A leucine near the end of a helix is the hub of this site: a bare, greasy side chain that several parts of the binder reach at once. The target is Endoribonuclease L-PSP from Pseudomonadota, and the binder is a nanobody. Every structure and every change in binding described here is the output of a computer model judging predicted interfaces; none of it is measured in a laboratory.

Target sequence: MFISGQVAMKENGEIEAGGIEAQTRKTMENLIAALALADCTLDDVAKVGVWLDDPRDFWTFNRVYASYFPNGGPARSTVRSQIMVDAKVEIDAVVYKPLG

Starting nanobody: QVQLQESGGGLVQAGGSLKLSCTASGLTFYDNNAGWFRQIARKKREFVASIRGGDGRTNYLDSVKGRFIISRDDAKNTLYLQMNSLKPEDTAVYYCAALPFYIRGGPENADLYWGQGTQVTVSS

Backbone model:
Amino acid sequence: MFISGQVAMKENGEIEAGGIEAQTRKTMENLIAALALADCTLDDVAKVGVWLDDPRDFWTFNRVYASYFPNGGPARSTVRSQIMVDAKVEIDAVVYKPLG
Amino acid sequence: QVQLQESGGGLVQAGGSLKLSCTASGLTFYDNNAGWFRQIARKKREFVASIRGGDGRTNYLDSVKGRFIISRDDAKNTLYLQMNSLKPEDTAVYYCAALPFYIRGGPENADLYWGQGTQVTVSS
Repeated sequence: MFISGQVAMKENGEIEAGGIEAQTRKTMENLIAALALADCTLDDVAKVGVWLDDPRDFWTFNRVYASYFPNGGPARSTVRSQIMVDAKVEIDAVVYKPLG
Repeated sequence: QVQLQESGGGLVQAGGSLKLSCTASGLTFYDNNAGWFRQIARKKREFVASIRGGDGRTNYLDSVKGRFIISRDDAKNTLYLQMNSLKPEDTAVYYCAALPFYIRGGPENADLYWGQGTQVTVSS
């Protein structure tokens, strides 16, 4: 199962106004919500793709991101790229949860 | 264009019941996963219940299991949350949400779709 890229979009359709820390937290919350609709958790994520608009945000992004995976996370690709909406970070996920 | 609209919120005494509704245009609940989340004041948004597209398999937050029932009416394209035995800690803004699993021919960034929210207040 593939979850489309999440950005720090609030329920009202606006992007979270804060810096990379706030936007990483909101993006992760949105990923968790998408996982929950699929009866999954972060533990079911096999791979993550990350797009950062500004590579100078990497260390702050990475500290916040890592807090969601205290026991280690899935394989991750992180690249610098302009994002299609006015957001600092976008995260997608490949999810694996065997049935039964 | 996808639009989700909640209704049915309000004020209720502890032990009471409410039924929330969510109507959709631009997607069908039969073809997509959908569910309910809630925003309790000064806390993170919380998953409440989900229903899978197709077979309608359900999942619930442990604290609401046995009290809340998610369902859908495919003919009306409407998602429901029957909330029974309500407690003051259930007080929140409740959001309908939907997630398409497959994006074919569309933009790469198909996101969660949210309703505007409906307030549920449970008095002690």

Residues are numbered sequentially along each chain as shown, not by an antibody scheme. The leucine is target L37. Around it lie the helix residues A33, A34 and A36, and beside them the strand residues M1, F2 and I3. Polar and charged groups, including E11, K26, E29, N30 and D39, frame this greasy surface. In the starting nanobody, framework residue R45 forms a salt bridge with target E11, while CDR3 residue L99 rests against target A34 and L37. This starting design is the first reference, and each mutant is compared with the reference of its moment.

What happens with G35P+F101Y? Binder G35, in CDR1, only grazes target L37, while F101, in CDR3, lies against target M1.

Prediction: the mutant is much less likely to bind, by the model, and the reference stays as it is. The binder no longer settles into a trustworthy position, so there are no new contacts to read. Proline is bulkier and stiffer than glycine, which may disturb CDR1, but the pair does not show which mutation is to blame.

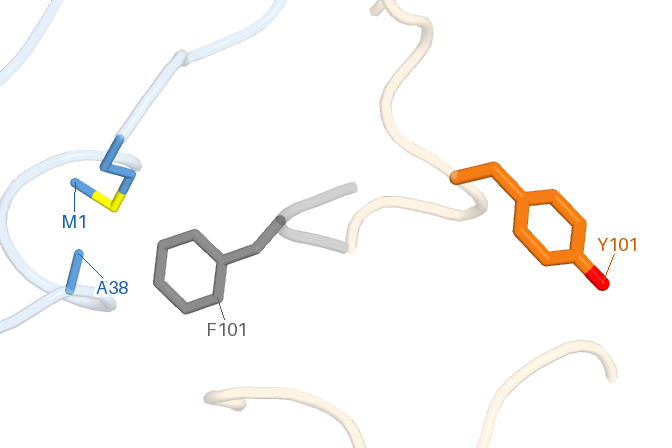
Close-up of F101Y laid onto the reference's pose, with the old side chain in gray, the new one in orange and target residues M1 and A38 in blue. Here and below, any dashes link polar atoms that lie close in one sampled model; the text follows the consensus of the predictions, so the two can differ.

What does S50F+A97M do? Binder S50, in CDR2, sits against target L37, and A97, in CDR3, makes slight contact with the same leucine.

Prediction: strongly deleterious. The reference is kept, and again the model cannot place the complex with confidence. Both mutations put a large side chain where a small one faces L37, so crowding is a plausible cause, though the two effects cannot be separated.

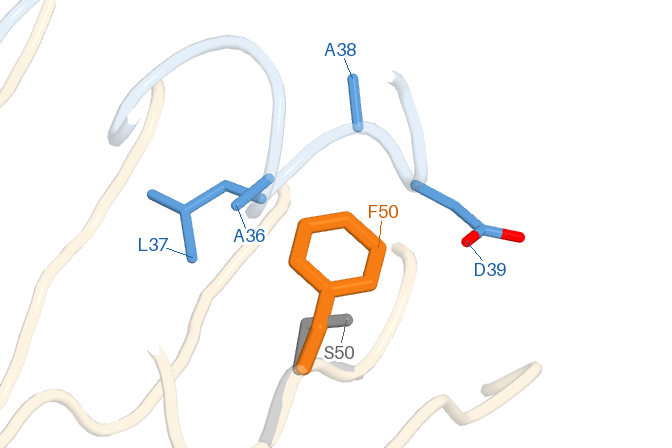
Close-up of S50F laid onto the reference's pose, with target residues A36, L37, A38 and D39.

How does the design respond to N109V+A110V? Both residues are in CDR3. Binder N109 lightly brushes target S4, and the backbone of A110 hydrogen-bonds to S4.

Prediction: the modelled interface improves, and this mutant becomes the new reference, carrying both valines forward. V109 now rests against target F2, and V110 covers M1 and I3 while forming backbone-to-backbone hydrogen bonds with F2 and S4. The unchanged binder D111 also gains contact with S4 and a hydrogen bond to Q6. Nonpolar valines probably suit this hydrophobic strand better than asparagine and the smaller alanine, but the two are tested only together.

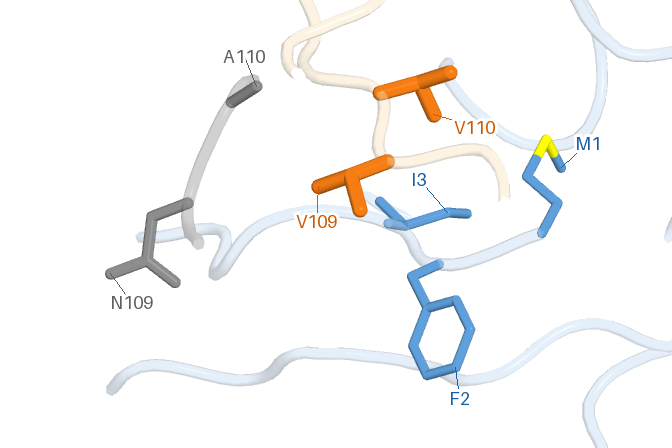
Close-up of A110V and N109V, with the old binder laid onto the new pose and target residues M1, F2 and I3.

What if L99N is made alone? Binder L99, in CDR3, lies against target A34 and L37.

Prediction: this mutant is less likely to bind, by the model, and the reference does not change. N99 only skims I3, A34 and L37, and the whole pose shifts. Binder N33 loses its hydrogen bond to the backbone of L37 and R45 loses the one to N30, while N33, N59 and A97 pick up contacts with A38, D39 and L37 respectively. A polar asparagine is likely a poor partner for this hydrophobic patch.

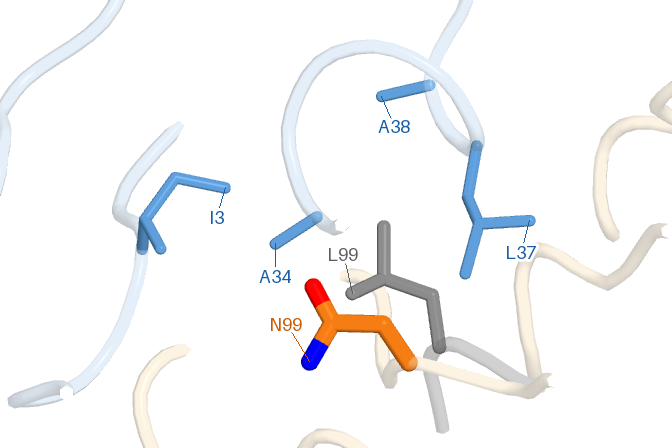
Close-up of L99N, with target residues I3, A34, L37 and A38.

What follows from G35P+L99A+V109A+V110P? Binder G35 grazes target L37, L99 covers A34 and L37, and V109 meets F2. V110 rests on M1 and I3 and shares backbone hydrogen bonds with F2 and S4.

Prediction: the modelled interface deteriorates badly, so the reference holds. No reliable placement emerges. Alanine offers less nonpolar surface than leucine or valine, which may weaken the hold on the target, but four simultaneous mutations leave the individual costs unknown.

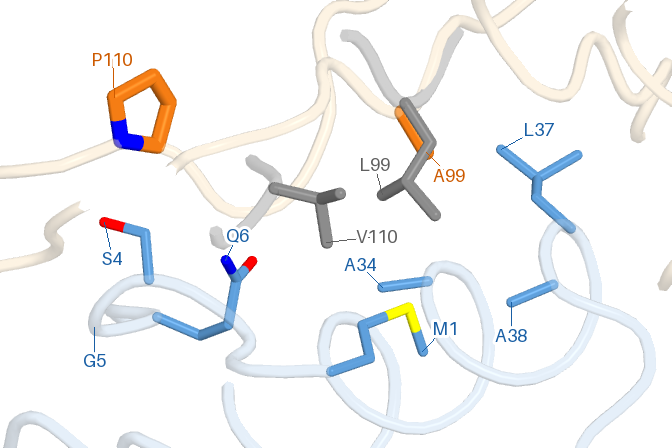
Close-up of V110P and L99A laid onto the reference's pose, with target residues M1, S4, G5, Q6, A34, L37 and A38.

What does Y102V change? Binder Y102, in CDR3, sits against target S4.

Prediction: beneficial. The mutant becomes the new reference, and V102 is carried forward. Curiously, V102 keeps no steady contact with the target, so the contacts do not account for the gain. A smaller side chain may simply leave the loop less crowded.

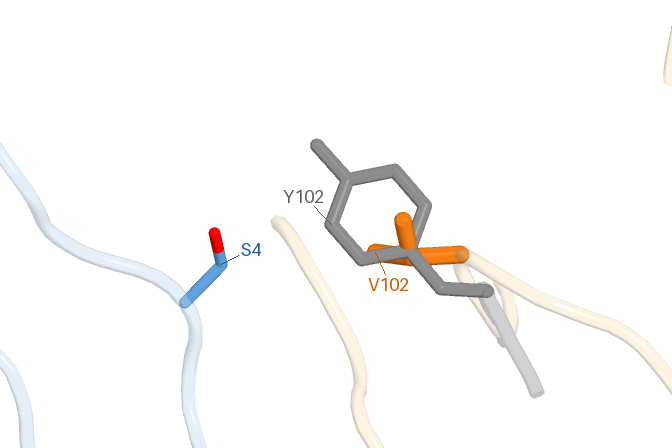
Close-up of Y102V, with target residue S4.

What about R57S+I103V? Binder R57, in CDR2, and I103, in CDR3, both lack steady contact with the target.

Prediction: neutral, and neither mutation is carried forward. S57 and V103 also stay clear of the target, although binder R52 gains a hydrogen bond to the backbone of A38. Little change is what one might expect where neither side chain meets the target.

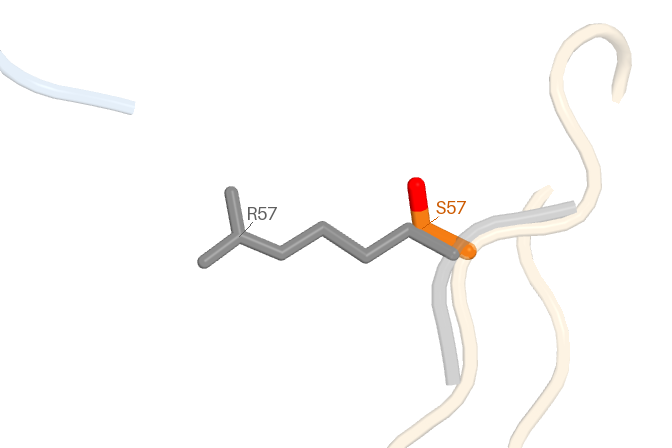
Close-up of R57S, with no target residue near enough to be drawn.

How does L99E+L112V fare? In CDR3, binder L99 covers target A34 and L37, while L112 rests against N30 and A34.

Prediction: far less likely to bind, by the model. The reference remains, and the complex cannot be positioned with confidence. A negative charge at 99 is probably unwelcome beside A34 and L37, but the contribution of L112V is not isolated.

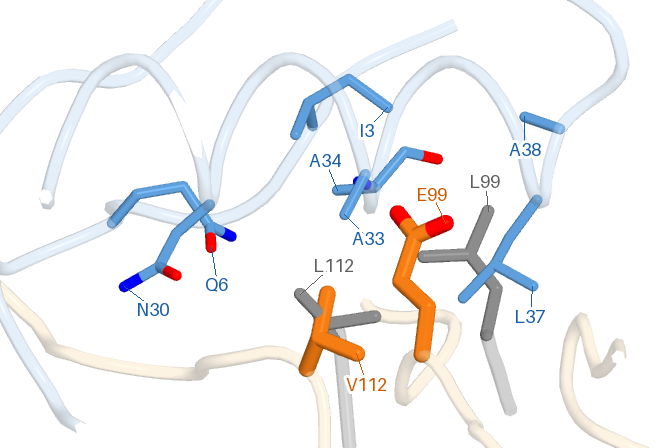
Close-up of L112V and L99E laid onto the reference's pose, with target residues I3, Q6, N30, A33, A34, L37 and A38.

What comes of E108D+V110S+D111Y+L112W, all in CDR3? Binder E108 shares a backbone hydrogen bond with target F2. V110 covers M1 and I3 and bonds through its backbone with F2 and S4. D111 touches S4 and hydrogen-bonds to Q6, and L112 lies against N30 and A34.

Prediction: strongly deleterious, with the reference unchanged. The pose moves. D108 only skims M84 and E90; S110 hydrogen-bonds with S4, G5 and Q6; Y111 reaches M9; and W112 covers A33, A34 and L37 and hydrogen-bonds to Q6. Elsewhere, binder K44 gains a salt bridge with E29, but Y95 loses E11 and N59 loses D39. One likely cost is that polar serine gives up valine's hydrophobic contact with M1 and I3, which the new hydrogen bonds do not seem to repay.

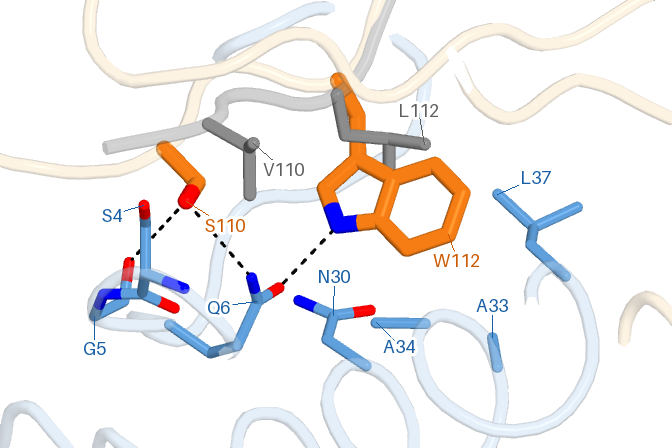
Close-up of L112W and V110S, with the old binder laid onto the new pose and target residues S4, G5, Q6, N30, A33, A34 and L37.

And I103V by itself? Binder I103 has no steady contact with the target.

Prediction: no real change, so the reference stands without it. V103 is equally remote from the target. Isoleucine and valine are both nonpolar and close in size, which fits the flat result.

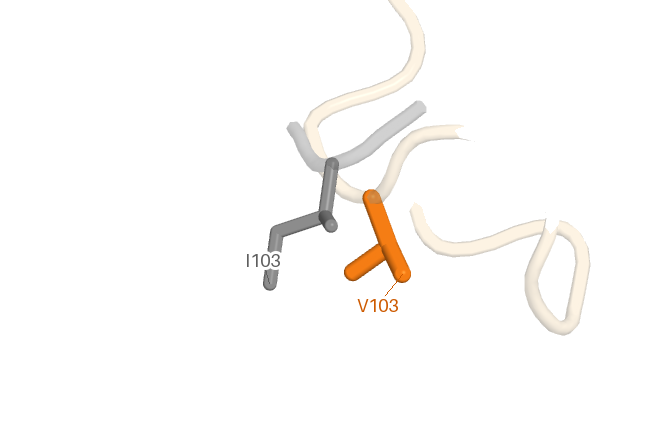
Close-up of I103V, with no target residue near enough to be drawn.

What does V102Y+E108R+V109N+V110A do? Three of these mutations restore starting residues; E108R is new. Binder V102 touches nothing steadily, E108 shares a backbone hydrogen bond with target F2, V109 rests against F2, and V110 covers M1 and I3 with backbone bonds to F2 and S4.

Prediction: the modelled interface deteriorates sharply, and the reference is retained. None of the four new residues keeps a steady contact. Losing nonpolar valine surface beside F2, M1 and I3 is a reasonable explanation, though E108R may contribute.

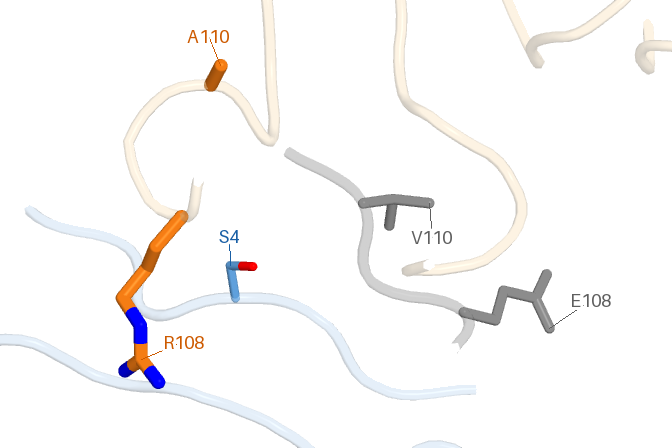
Close-up of V110A and E108R, with the old binder laid onto the new pose and target residue S4.

Does A34S matter? Binder A34, in CDR1, just grazes target L37.

Prediction: neutral, and the mutation is not adopted. S34 grazes L37 in the same way. Serine is nearly as small as alanine, so this marginal spot probably notices little.

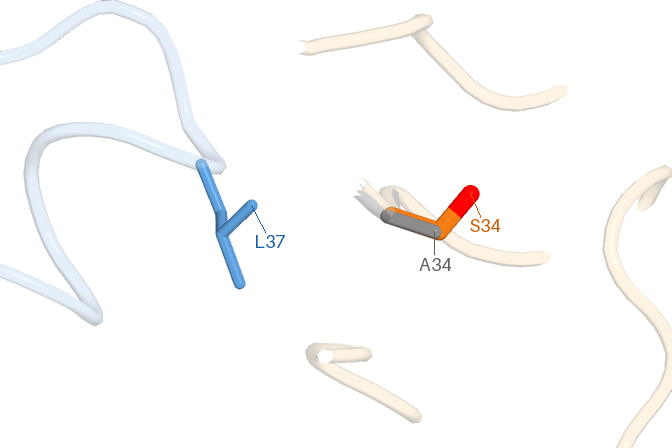
Close-up of A34S, with target residue L37.

What is the effect of V110I+D111Y? Binder V110 covers target M1 and I3 and forms backbone hydrogen bonds with F2 and S4; D111 touches S4 and hydrogen-bonds to Q6.

Prediction: much less likely to bind, by the model, leaving the reference in place. I110 now only brushes S4 and Q6, while Y111 lies against V7 and M9. Binder V109 and E108 both lose their contacts with F2, and R45 loses its hydrogen bond to N30. Tyrosine is far bulkier than aspartate and may push the loop away, but V110I is not ruled out as a cause.

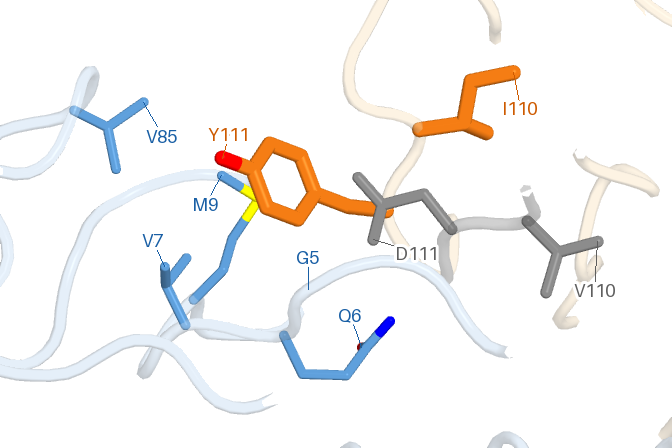
Close-up of V110I and D111Y, with the old binder laid onto the new pose and target residues G5, Q6, V7, M9 and V85.

What happens with R52K+R57S+F101R+I103V? None of these binder residues, two in CDR2 and two in CDR3, has a steady contact with the target in the reference.

Prediction: beneficial. This mutant is the new reference, and all four mutations are carried forward. K52 lightly touches target A38 and D39, the other three new residues stay clear, and the backbone of V110 gains a hydrogen bond to S4. Lysine's positive charge may suit acidic D39, but arginine has that charge too, so the contacts explain the gain only in part. R57S+I103V is neutral as a pair earlier, which draws attention to R52K and F101R without separating them.

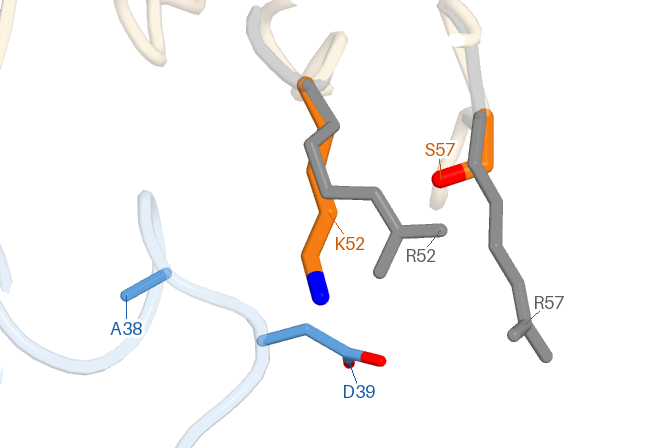
Close-up of R52K and R57S, with target residues A38 and D39.

What does G35L+S50R bring? Binder G35 grazes target L37, and S50 rests against it.

Prediction: strongly deleterious. The reference is unchanged, and no dependable pose is found. Both replacements are much larger than the originals, so crowding near L37 is likely, with the blame undivided.

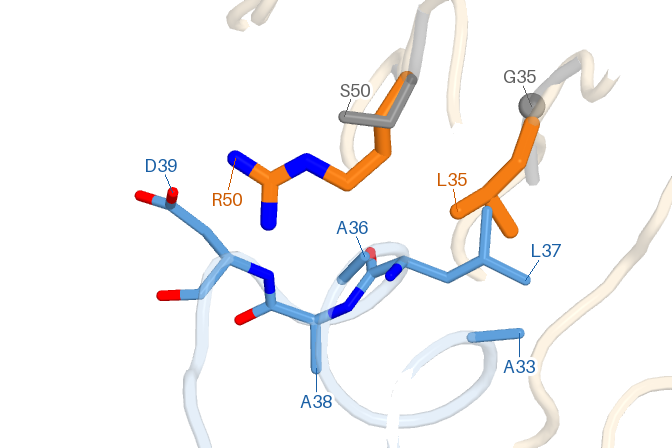
Close-up of S50R and G35L laid onto the reference's pose, with target residues A33, A36, L37, A38 and D39.

How does N33T+P107A+V109I+L112G turn out? The side chain of binder N33 hydrogen-bonds to the backbone of target L37 and also lies against that residue. P107 rests on F2, V109 skims F2 and S4, and L112 covers N30 and A34.

Prediction: the modelled interface deteriorates greatly, and the reference is kept. The model gives no trustworthy placement. Glycine removes the whole leucine side chain at 112, a probable loss of hydrophobic contact, but the other three mutations could matter as well.

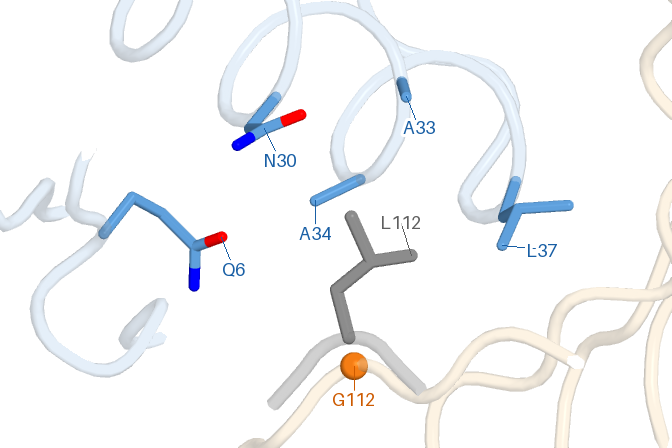
Close-up of L112G laid onto the reference's pose, with target residues Q6, N30, A33, A34 and L37.

What about A97P+V110S? Binder A97 grazes target L37, while V110 covers M1 and I3 and its backbone hydrogen-bonds with F2 and S4.

Prediction: far less likely to bind, by the model, so the reference persists. P97 now rests against L37. S110 keeps M1 and backbone bonds with F2 and S4 but loses I3, and binder E108 loses its contact with M1. Serine is smaller and more polar than valine, which may explain part of the drop; A97P is not isolated.

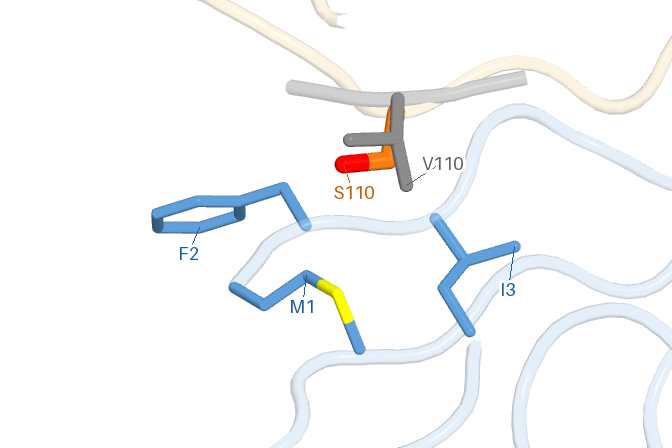
Close-up of V110S, with target residues M1, F2 and I3.

And S50Y+A98H? Binder S50 sits against target L37, and A98, in CDR3, grazes it.

Prediction: deleterious, though less severely than many mutants above, and the reference stays. Y50 touches L37 and D39 and hydrogen-bonds to D39, while H98 still only grazes L37. The added contacts do not explain the decline; the greater bulk of both side chains may be the hidden cost.

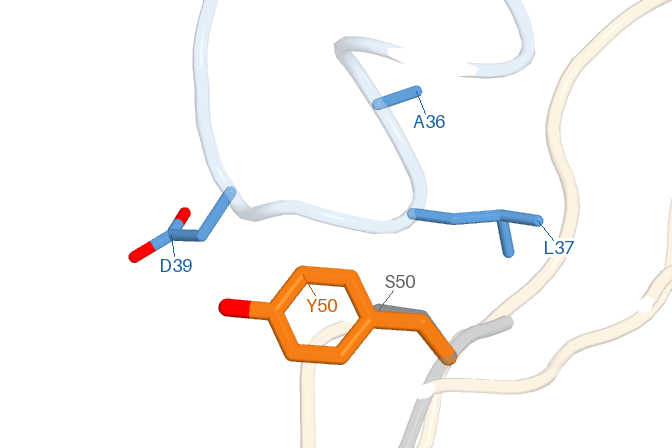
Close-up of S50Y, with target residues A36, L37 and D39.

Which design is the overall best? It is the last reference, the mutant that adds R52K+R57S+F101R+I103V to N109V+A110V and Y102V. By the model, it is far more likely to bind than the starting nanobody.

Final design: QVQLQESGGGLVQAGGSLKLSCTASGLTFYDNNAGWFRQIARKKREFVASIKGGDGSTNYLDSVKGRFIISRDDAKNTLYLQMNSLKPEDTAVYYCAALPRVVRGGPEVVDLYWGQGTQVTVSS

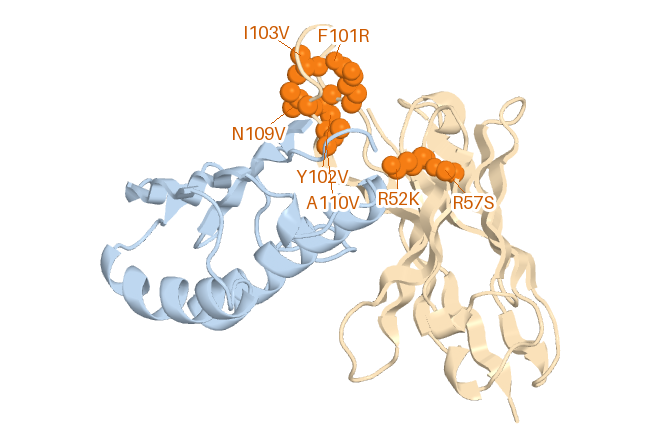
The whole final complex, with the target in pale blue, the binder in pale orange and the side chains that differ from the start as orange spheres.

What, then, does this target want from a binder?

Prediction: the model favors a hydrophobic CDR3 against the helix and first strand. Leucine at 99 suits A34 and L37: asparagine alone is worse, and alanine and glutamate appear only in failing combinations. Leucine at 112 covers N30 and A34, and every mutant that replaces it does much worse, always with other changes present. Valines at 109 and 110 suit M1, F2 and I3, where nonpolar surface joins backbone hydrogen bonds. Aspartate at 111 reaches S4 and Q6, and both mutants with tyrosine there fall sharply, again in company.

Near L37, the predictions favor small residues: glycine at 35 and serine at 50. Larger replacements at either position accompany every loss tested there, though never alone. N33 offers a polar side chain to the backbone of L37, and R45 offers a positive one to E11; R45 is never varied, so its importance is inferred from contacts only. Valine at 102 helps on its own for reasons the contacts do not show, while A34S and I103V are neutral alone. The things to avoid are polar or charged groups facing the hydrophobic patch, bulk crowding L37, and the assumption that more contacts mean stronger predicted binding.